Interviewer: Let's put both sequences down first. The target is an integron cassette protein from bacteria, possibly one domain of it, and the binder is a nanobody, numbered sequentially along the chain.

Target, integron cassette protein: MKSKKNGKNTLKVEVQNISRHGFWLFVKDKEYFLTFKQFPWFKEAKVSEIQNVQLNHEHHINWPSLDIDLELEALEKPEKYPMFYK

Starting nanobody: QVQLVESGGGLVQAGGSLRLSCAASGYTSSIDIMGWYRQAPGKERELVAGIYTGTGDTYYADSVKGRFTISRDNAKNTVYLQMNSLKPEDTAVYYCAAKLEERQLRLYWGQGTQVTVSS

Interviewer: Where does the starting design sit?

Designer: On two neighbouring surfaces of the target. One is the stretch from Lys80 to Tyr85, mostly greasy and aromatic, with Met83 and Phe84 prominent. The binder's Ile33, Leu47, Tyr52 and Tyr59 all pack on Met83, while Lys99 and Leu107 reach Phe84. The other is a strand edge, where the binder's Leu105 and Arg106 meet target residues such as Leu70 and the acidic Asp69. No laboratory measurements stand behind any of this: the structures and the binding effects are all computational predictions.

Interviewer: Take Ile33Thr, in CDR1. The isoleucine packs on the target's Met83. If you tried it in the binder, what outcome for binding would you anticipate?

Designer: An improvement, by the prediction, so Thr33 is carried forward. Thr33 still packs on Met83, and the binder's Tyr37 now joins it there. Against that, Leu47 loses its contact with Met83 and Leu105 its contact with Tyr85. That mixed tally doesn't really explain the gain.

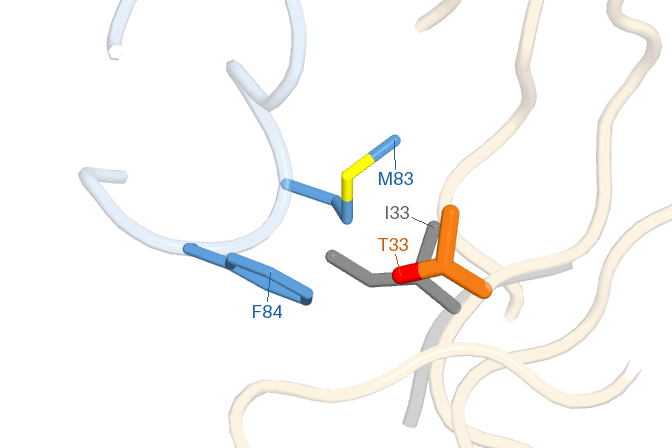
Ile33Thr beside the target's Met83 and Phe84, with the old side chain in gray, the new one in orange and the target in blue. Only one of the repeated predictions is pictured each time, with dashes for its possible hydrogen bonds; the discussion ignores those that don't recur across predictions.

Interviewer: Next, Lys99Arg in CDR3. The lysine packs on the target's Met83 and Phe84. For binding to the target, is this variant an upgrade or a downgrade?

Designer: A downgrade, as modelled, so Lys99 stays. The model doesn't settle on a reliable placement for the variant, so there are no new contacts to read. The charge is unchanged, so the likelier problem is arginine's extra bulk in a spot that suits lysine.

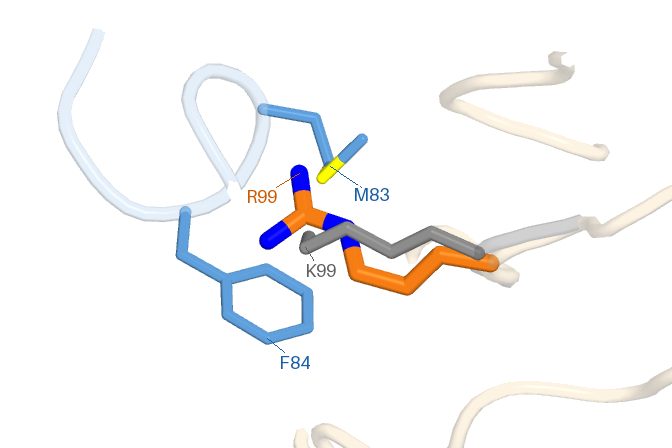
Lys99Arg laid onto the earlier design's pose, near the target's Met83 and Phe84.

Interviewer: Could you give me your verdict on Tyr52Leu in CDR2: a help, a hindrance, or neither? The tyrosine's side chain hydrogen-bonds to the backbone of the target's Pro82 and packs on Met83 and Lys86.

Designer: A hindrance, the prediction says, and Tyr52 is kept. Again the variant's pose is too uncertain to give contacts. Leucine is greasy enough for Met83, but it has neither an aromatic ring nor a hydroxyl, so the hydrogen bond cannot be replaced. That probably accounts for some of the loss.

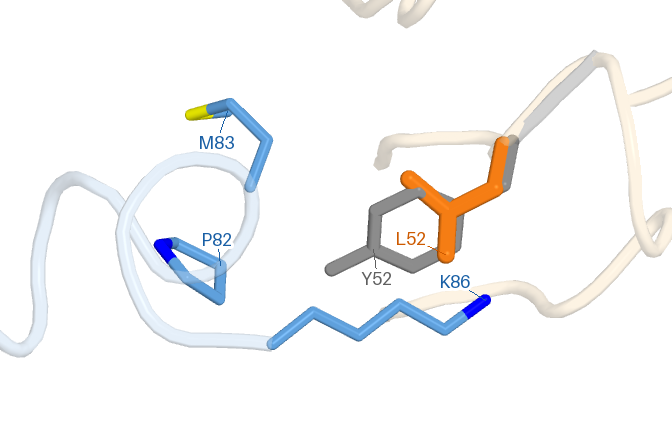
Tyr52Leu laid onto the earlier design's pose, near the target's Pro82, Met83 and Lys86.

Interviewer: Now Tyr59Phe, also in CDR2, which removes only a hydroxyl. The tyrosine packs on the target's Pro82 and Met83. What outcome for binding would you anticipate?

Designer: A decline is predicted, and Tyr59 remains in the current lead. The variant has no dependable pose. Phenylalanine should pack much as tyrosine does, and no hydrogen bond from Tyr59 to the target was seen, so the contacts leave this result unexplained.

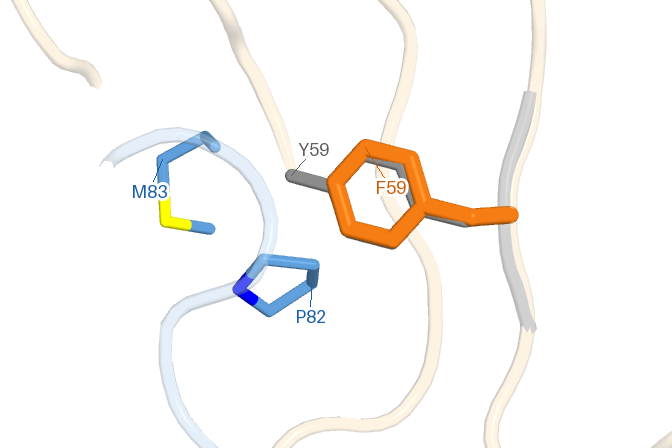
Tyr59Phe laid onto the earlier design's pose, near the target's Pro82 and Met83.

Interviewer: Glu101Asn, in CDR3. The glutamate sits close to the target's Asp67, negative facing negative. Upgrade or downgrade?

Designer: A downgrade, according to the model, so Glu101 stays for now. One might expect relief from removing a repulsion, but the variant has no trustworthy pose and ranks lower. Losing the charge is evidently not enough by itself, and the contacts don't say why.

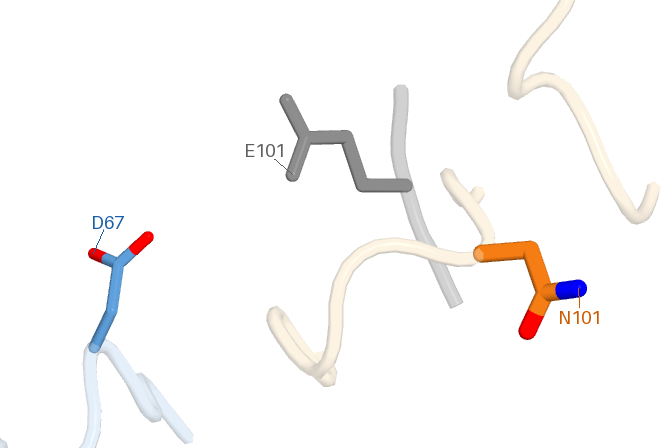
Glu101Asn near the target's Asp67.

Interviewer: Its neighbour, then: Glu102Val. The glutamate only grazes the target's Trp41. A help, a hindrance, or neither for binding?

Designer: A hindrance, in the prediction, and Glu102 is retained. With so slight a contact to lose and no firm pose for the variant, nothing at the interface accounts for it.

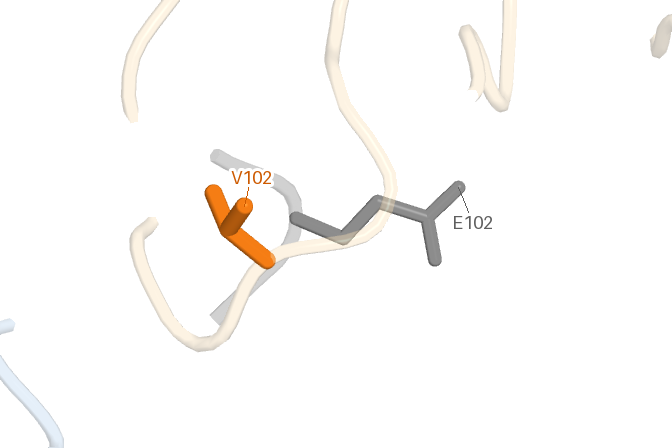
Glu102Val, with no target residue close enough to be drawn.

Interviewer: The next design makes three substitutions together: Asp32Tyr and Thr33Ile in CDR1, and Tyr59Phe in CDR2. Asp32 has no steady target contact, Thr33 packs on the target's Met83, and Tyr59 packs on Pro82 and Met83. What would you anticipate for binding?

Designer: An improvement, as computed, so all three are carried forward and position 33 is isoleucine again. Ile33 and Phe59 now both pack on Met83 and Lys86, and Tyr32 brushes Lys86. The binder's Tyr37 shifts as well: it packs on Tyr81 and Pro82, and its side chain hydrogen-bonds to the backbone of Met83 instead of Lys80. The binder's Glu44 gives up a salt bridge with Lys77. A larger greasy and aromatic surface around Met83 may be what helps, but the credit can't be divided. Tyr59Phe alone was predicted to be worse in the earlier lead, so its effect seems to depend on its surroundings.

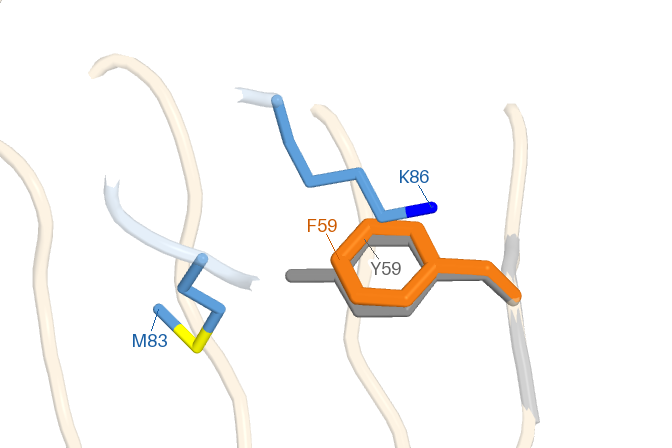
Tyr59Phe from the three-substitution design, with the old binder laid onto the new pose, near the target's Met83 and Lys86.

Interviewer: Back to position 101, with Glu101Gly. The glutamate is still near the target's Asp67. Is the variant an upgrade or a downgrade?

Designer: A large upgrade, by the prediction, and Gly101 joins the current lead. The glycine itself has no steady target contact, but the side chain of the binder's Gln104 now hydrogen-bonds to the backbone of Asp67. Glycine removes both the like charge and the side chain's bulk, which may let the loop settle closer. Asparagine removed only the charge, in an earlier lead, and did not help.

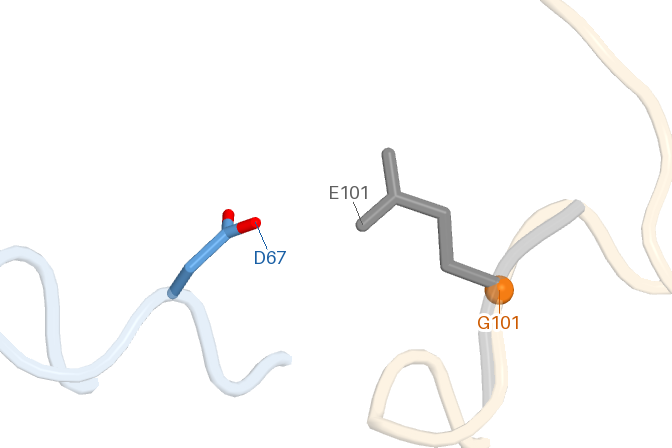
Glu101Gly near the target's Asp67.

Interviewer: Phe59Leu is next. The phenylalanine packs on the target's Met83 and Lys86. Your verdict: a help, a hindrance, or neither?

Designer: A severe hindrance, as modelled, so Phe59 stays. No reliable pose emerges. Leucine is still greasy, so the missing piece is probably the flat aromatic ring.

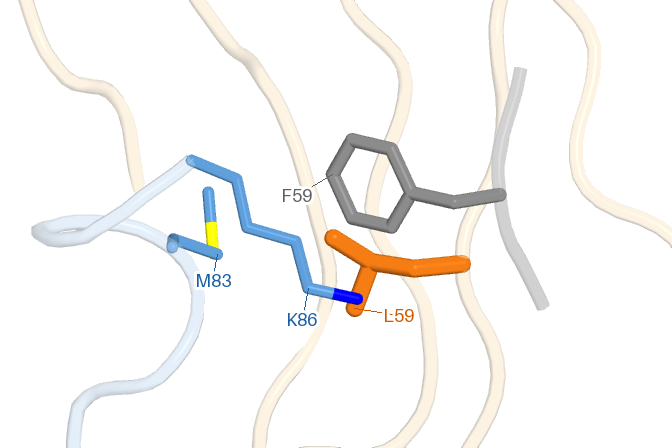
Phe59Leu near the target's Met83 and Lys86.

Interviewer: Arg103Phe, in CDR3. The arginine packs on the target's Trp41 and Ile68, its side chain hydrogen-bonds to the backbone of Leu66, and its backbone pairs with that of Asp69. What outcome would you anticipate?

Designer: A steep decline is predicted, and Arg103 is kept. The variant's pose can't be trusted. Phenylalanine could still pack on greasy neighbours, but its side chain can't make the hydrogen bond to Leu66, which is the likeliest cost.

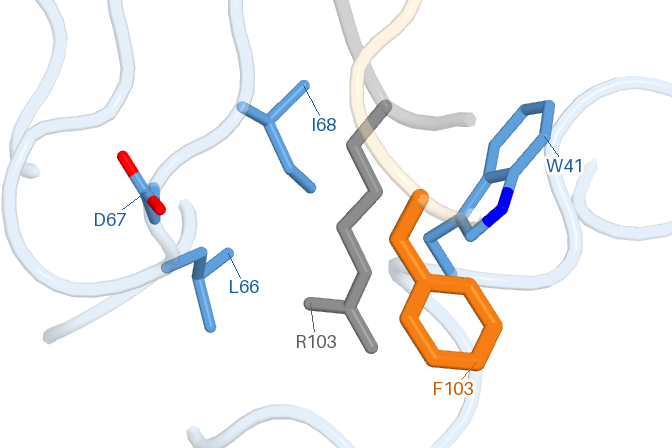
Arg103Phe near the target's Trp41, Leu66, Asp67 and Ile68.

Interviewer: Leu105Asp. The leucine packs on the target's Trp41, Leu70, Phe84 and Tyr85, and its backbone hydrogen-bonds with the backbone of Asp69 and Glu71. Upgrade or downgrade?

Designer: A large downgrade, the model expects, so Leu105 stays. There is no firm pose to describe. The likely reason is a negative charge placed among greasy and aromatic residues, with the acidic Asp69 and Glu71 close by.

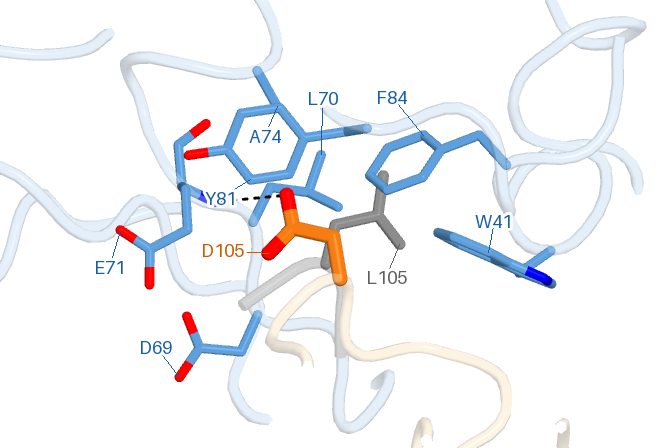
Leu105Asp near the target's Trp41, Leu70, Phe84 and neighbouring residues.

Interviewer: Tyr52Arg. In the current lead, the tyrosine packs on the target's Lys86 and its side chain hydrogen-bonds to that residue's backbone. Help, hindrance, or neither?

Designer: A hindrance, on the computed ranking, and Tyr52 remains. Arg52 keeps the hydrogen bond but loses the packing. Elsewhere, the binder's Lys99 gains packing on Phe84 while Arg45 comes off Tyr81. Swapping an aromatic ring for a positive charge beside a lysine is a plausible cause.

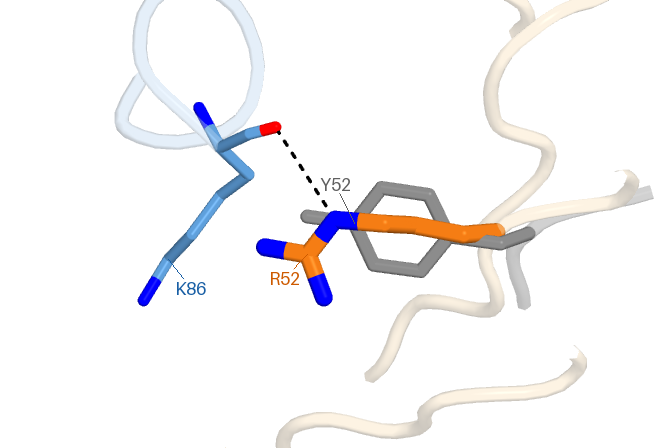
Tyr52Arg near the target's Lys86.

Interviewer: Three substitutions together now: Phe59His, Lys99Arg and Arg106Tyr. Phe59 packs on the target's Met83 and Lys86. Lys99 packs on Met83, with a side-chain hydrogen bond to the backbone of Phe84. Arg106 packs on His60 and Glu71 and forms a salt bridge with Asp69. What would you anticipate?

Designer: A decline, in the prediction, so none of the three is adopted. His59 packs on Pro82 and Met83 but leaves Lys86. Arg99 packs on Phe84 and hydrogen-bonds to the backbone of Met83. Tyr106 touches His60, Asp69 and Glu71, but being uncharged it can't keep the salt bridge. The binder's Glu44 gains salt bridges with Lys77 and Lys80, yet the ranking still falls. The lost charge pairing may contribute, though this design can't separate the three.

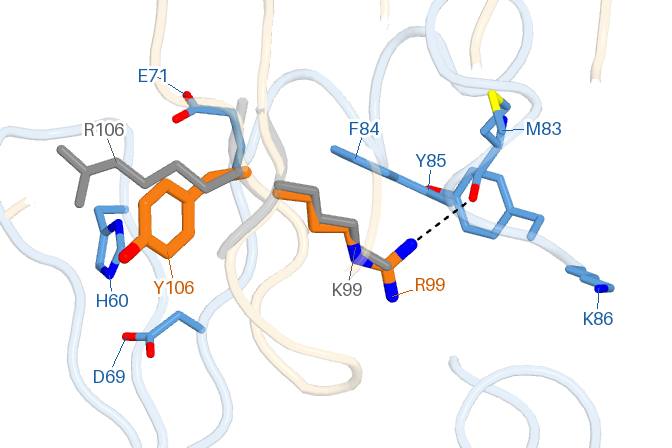
Arg106Tyr and Lys99Arg near the target's His60, Asp69, Glu71, Met83 and Phe84.

Interviewer: Leu107Asp, further along CDR3. The leucine packs on the target's Tyr81, Met83 and Phe84. Is that an upgrade or a downgrade?

Designer: A large downgrade, as predicted, and Leu107 is kept. The variant has no well-defined pose. A charged side chain is a poor match for such a greasy, aromatic patch, which is probably the reason.

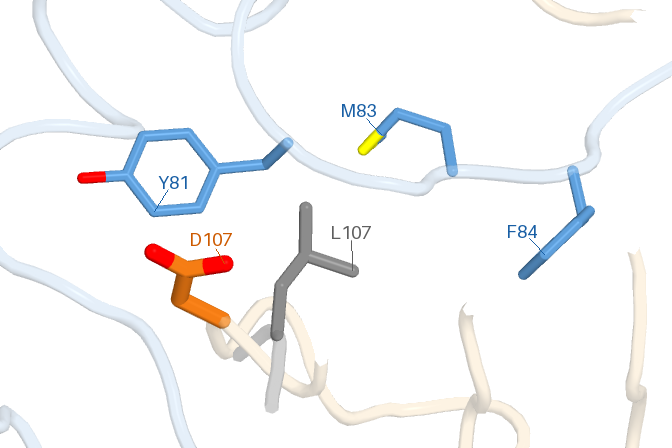
Leu107Asp near the target's Tyr81, Met83 and Phe84.

Interviewer: Leu105Gln puts an uncharged polar side chain where leucine packs on the target's Trp41, Leu70, Phe84 and Tyr85 and pairs by backbone with Asp69 and Glu71. Your verdict?

Designer: A serious hindrance, the model says, so leucine stays. Gln105 still packs on Leu70 and Phe84 and keeps the backbone bond with Asp69, but it loses Trp41, Tyr85 and the bond with Glu71. The binder's Arg106 also loses its salt bridge with Asp69. A polar side chain probably suits this greasy pocket poorly, even without a charge.

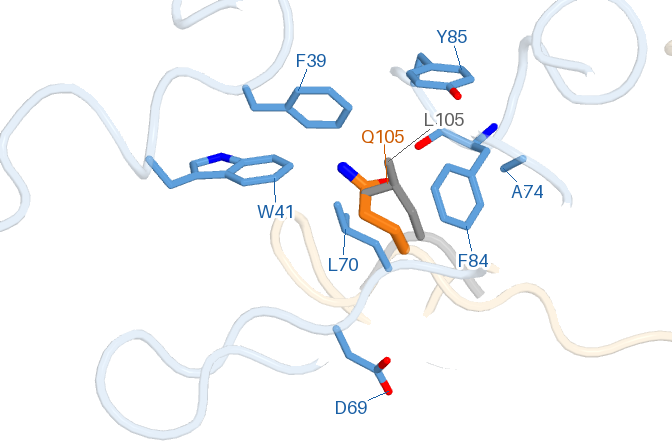
Leu105Gln near the target's Trp41, Leu70, Phe84, Tyr85 and neighbouring residues.

Interviewer: Another set of three: Ile33Thr, Phe59Gln and Ala98Pro. Ile33 and Phe59 both pack on the target's Met83 and Lys86, and Ala98 just grazes Met83. What outcome would you anticipate?

Designer: A steep decline, by the prediction, and the current lead is unchanged. Thr33 keeps only Met83, Gln59 merely skims Pro82 and Met83, and Pro98 has no steady contact. The binder's Tyr37 also loses Tyr81, Pro82 and its hydrogen bond to the backbone of Met83. Losing the ring at position 59 is a likely contributor, but this design doesn't isolate it.

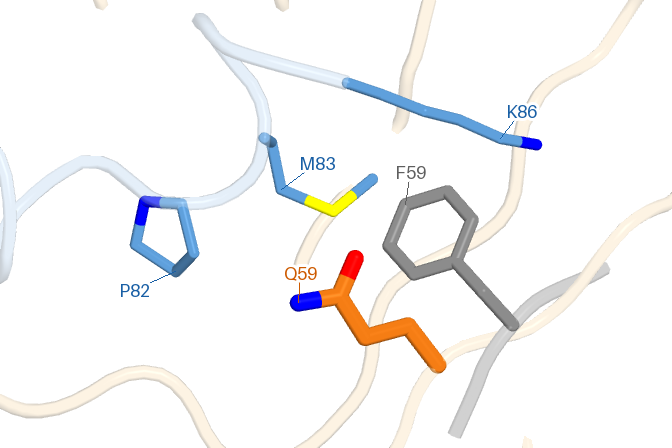
Phe59Gln from the three-substitution design, near the target's Pro82, Met83 and Lys86.

Interviewer: Gln104Asn shortens a side chain that hydrogen-bonds to the backbone of the target's Asp67. Upgrade or downgrade?

Designer: A large downgrade, as computed, so Gln104 stays. Asn104 loses that bond and only skims Asp69. The chemical group is the same, so the shorter reach is the probable culprit.

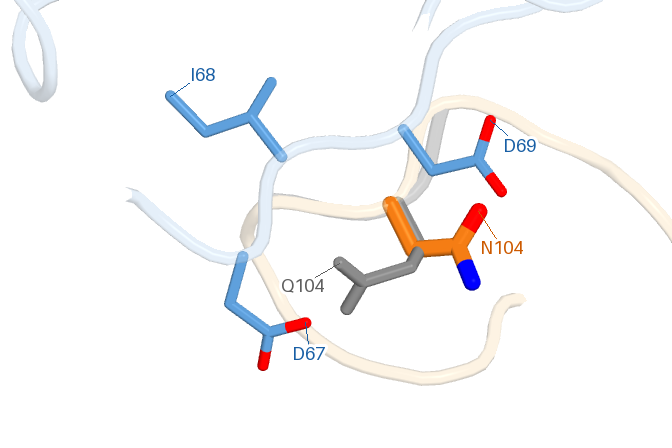
Gln104Asn near the target's Asp67, Ile68 and Asp69.

Interviewer: And Ile33Thr by itself, in the current lead, where the isoleucine packs on the target's Met83 and Lys86. A help, a hindrance, or neither?

Designer: Neither, really, the prediction suggests, and isoleucine is kept. Thr33 still packs on Met83, and its side chain gains a hydrogen bond to the backbone of Lys86 while losing the packing there. That looks like an even trade. It also suggests that the steep decline of the earlier set of three owes more to Phe59Gln, Ala98Pro or the combination.

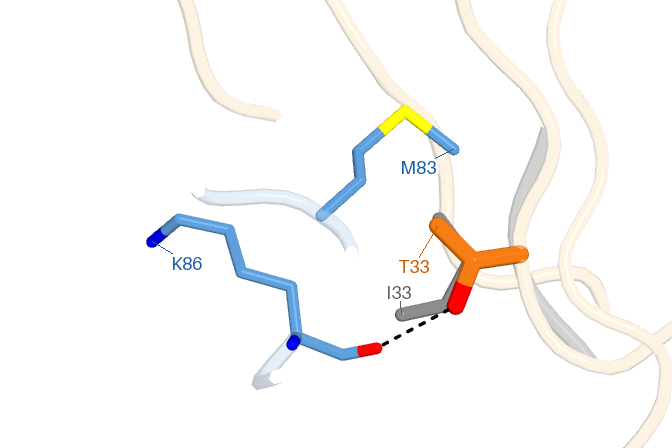
Ile33Thr near the target's Met83 and Lys86.

Interviewer: So which design ends up on top?

Designer: The one carrying Asp32Tyr, Tyr59Phe and Glu101Gly relative to the start, with Ile33 back in place. It is predicted to be far better than the starting design, and its modelled interface is confident.

Final design: QVQLVESGGGLVQAGGSLRLSCAASGYTSSIYIMGWYRQAPGKERELVAGIYTGTGDTFYADSVKGRFTISRDNAKNTVYLQMNSLKPEDTAVYYCAAKLGERQLRLYWGQGTQVTVSS

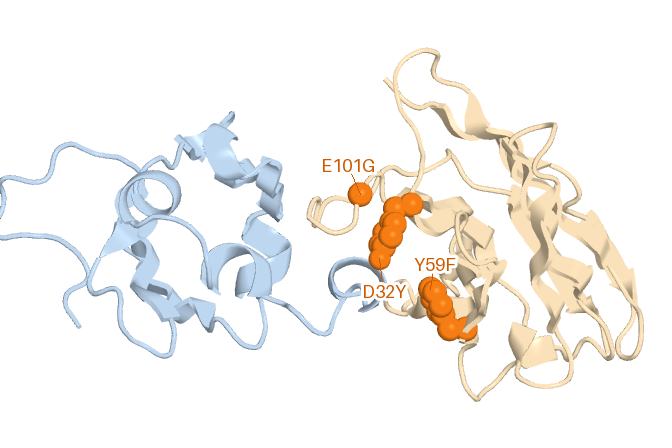
The whole final complex, with the target in pale blue, the binder in pale orange and the side chains that differ from the start as orange spheres.

Interviewer: What does this target want from a binder?

Designer: The predictions favor greasy side chains against its greasy patch. Leu105 and Leu107 carry much of that in CDR3: aspartate fares badly at both, and glutamine does at 105. Around Met83 and Lys86, they favor aromatic rings at 52 and 59. Leucine and arginine both rank lower at 52, and leucine ranks far lower at 59. Between tyrosine and phenylalanine at 59, the answer seems to depend on the surrounding residues. Position 33 is tolerant: isoleucine and threonine rank about the same in the final design.

Interviewer: And along the strand?

Designer: There the predictions favor side chains with the right reach and polarity. Arg103 and Gln104 hydrogen-bond to the target's backbone, and the replacements tried, phenylalanine and asparagine, rank far lower. Arg106 pairs with Asp69 and looks worth keeping, though its replacement was tested only alongside others. Lysine is favored over arginine at 99, with the clearest evidence from the earlier lead. At 101, glycine is the choice: it takes a negative charge away from Asp67 and leaves room, whereas asparagine did not help. What to avoid, then, is charge or polarity in the greasy pocket, the loss of a ring beside Met83 and Lys86, and side chains that can't make the strand's hydrogen bonds.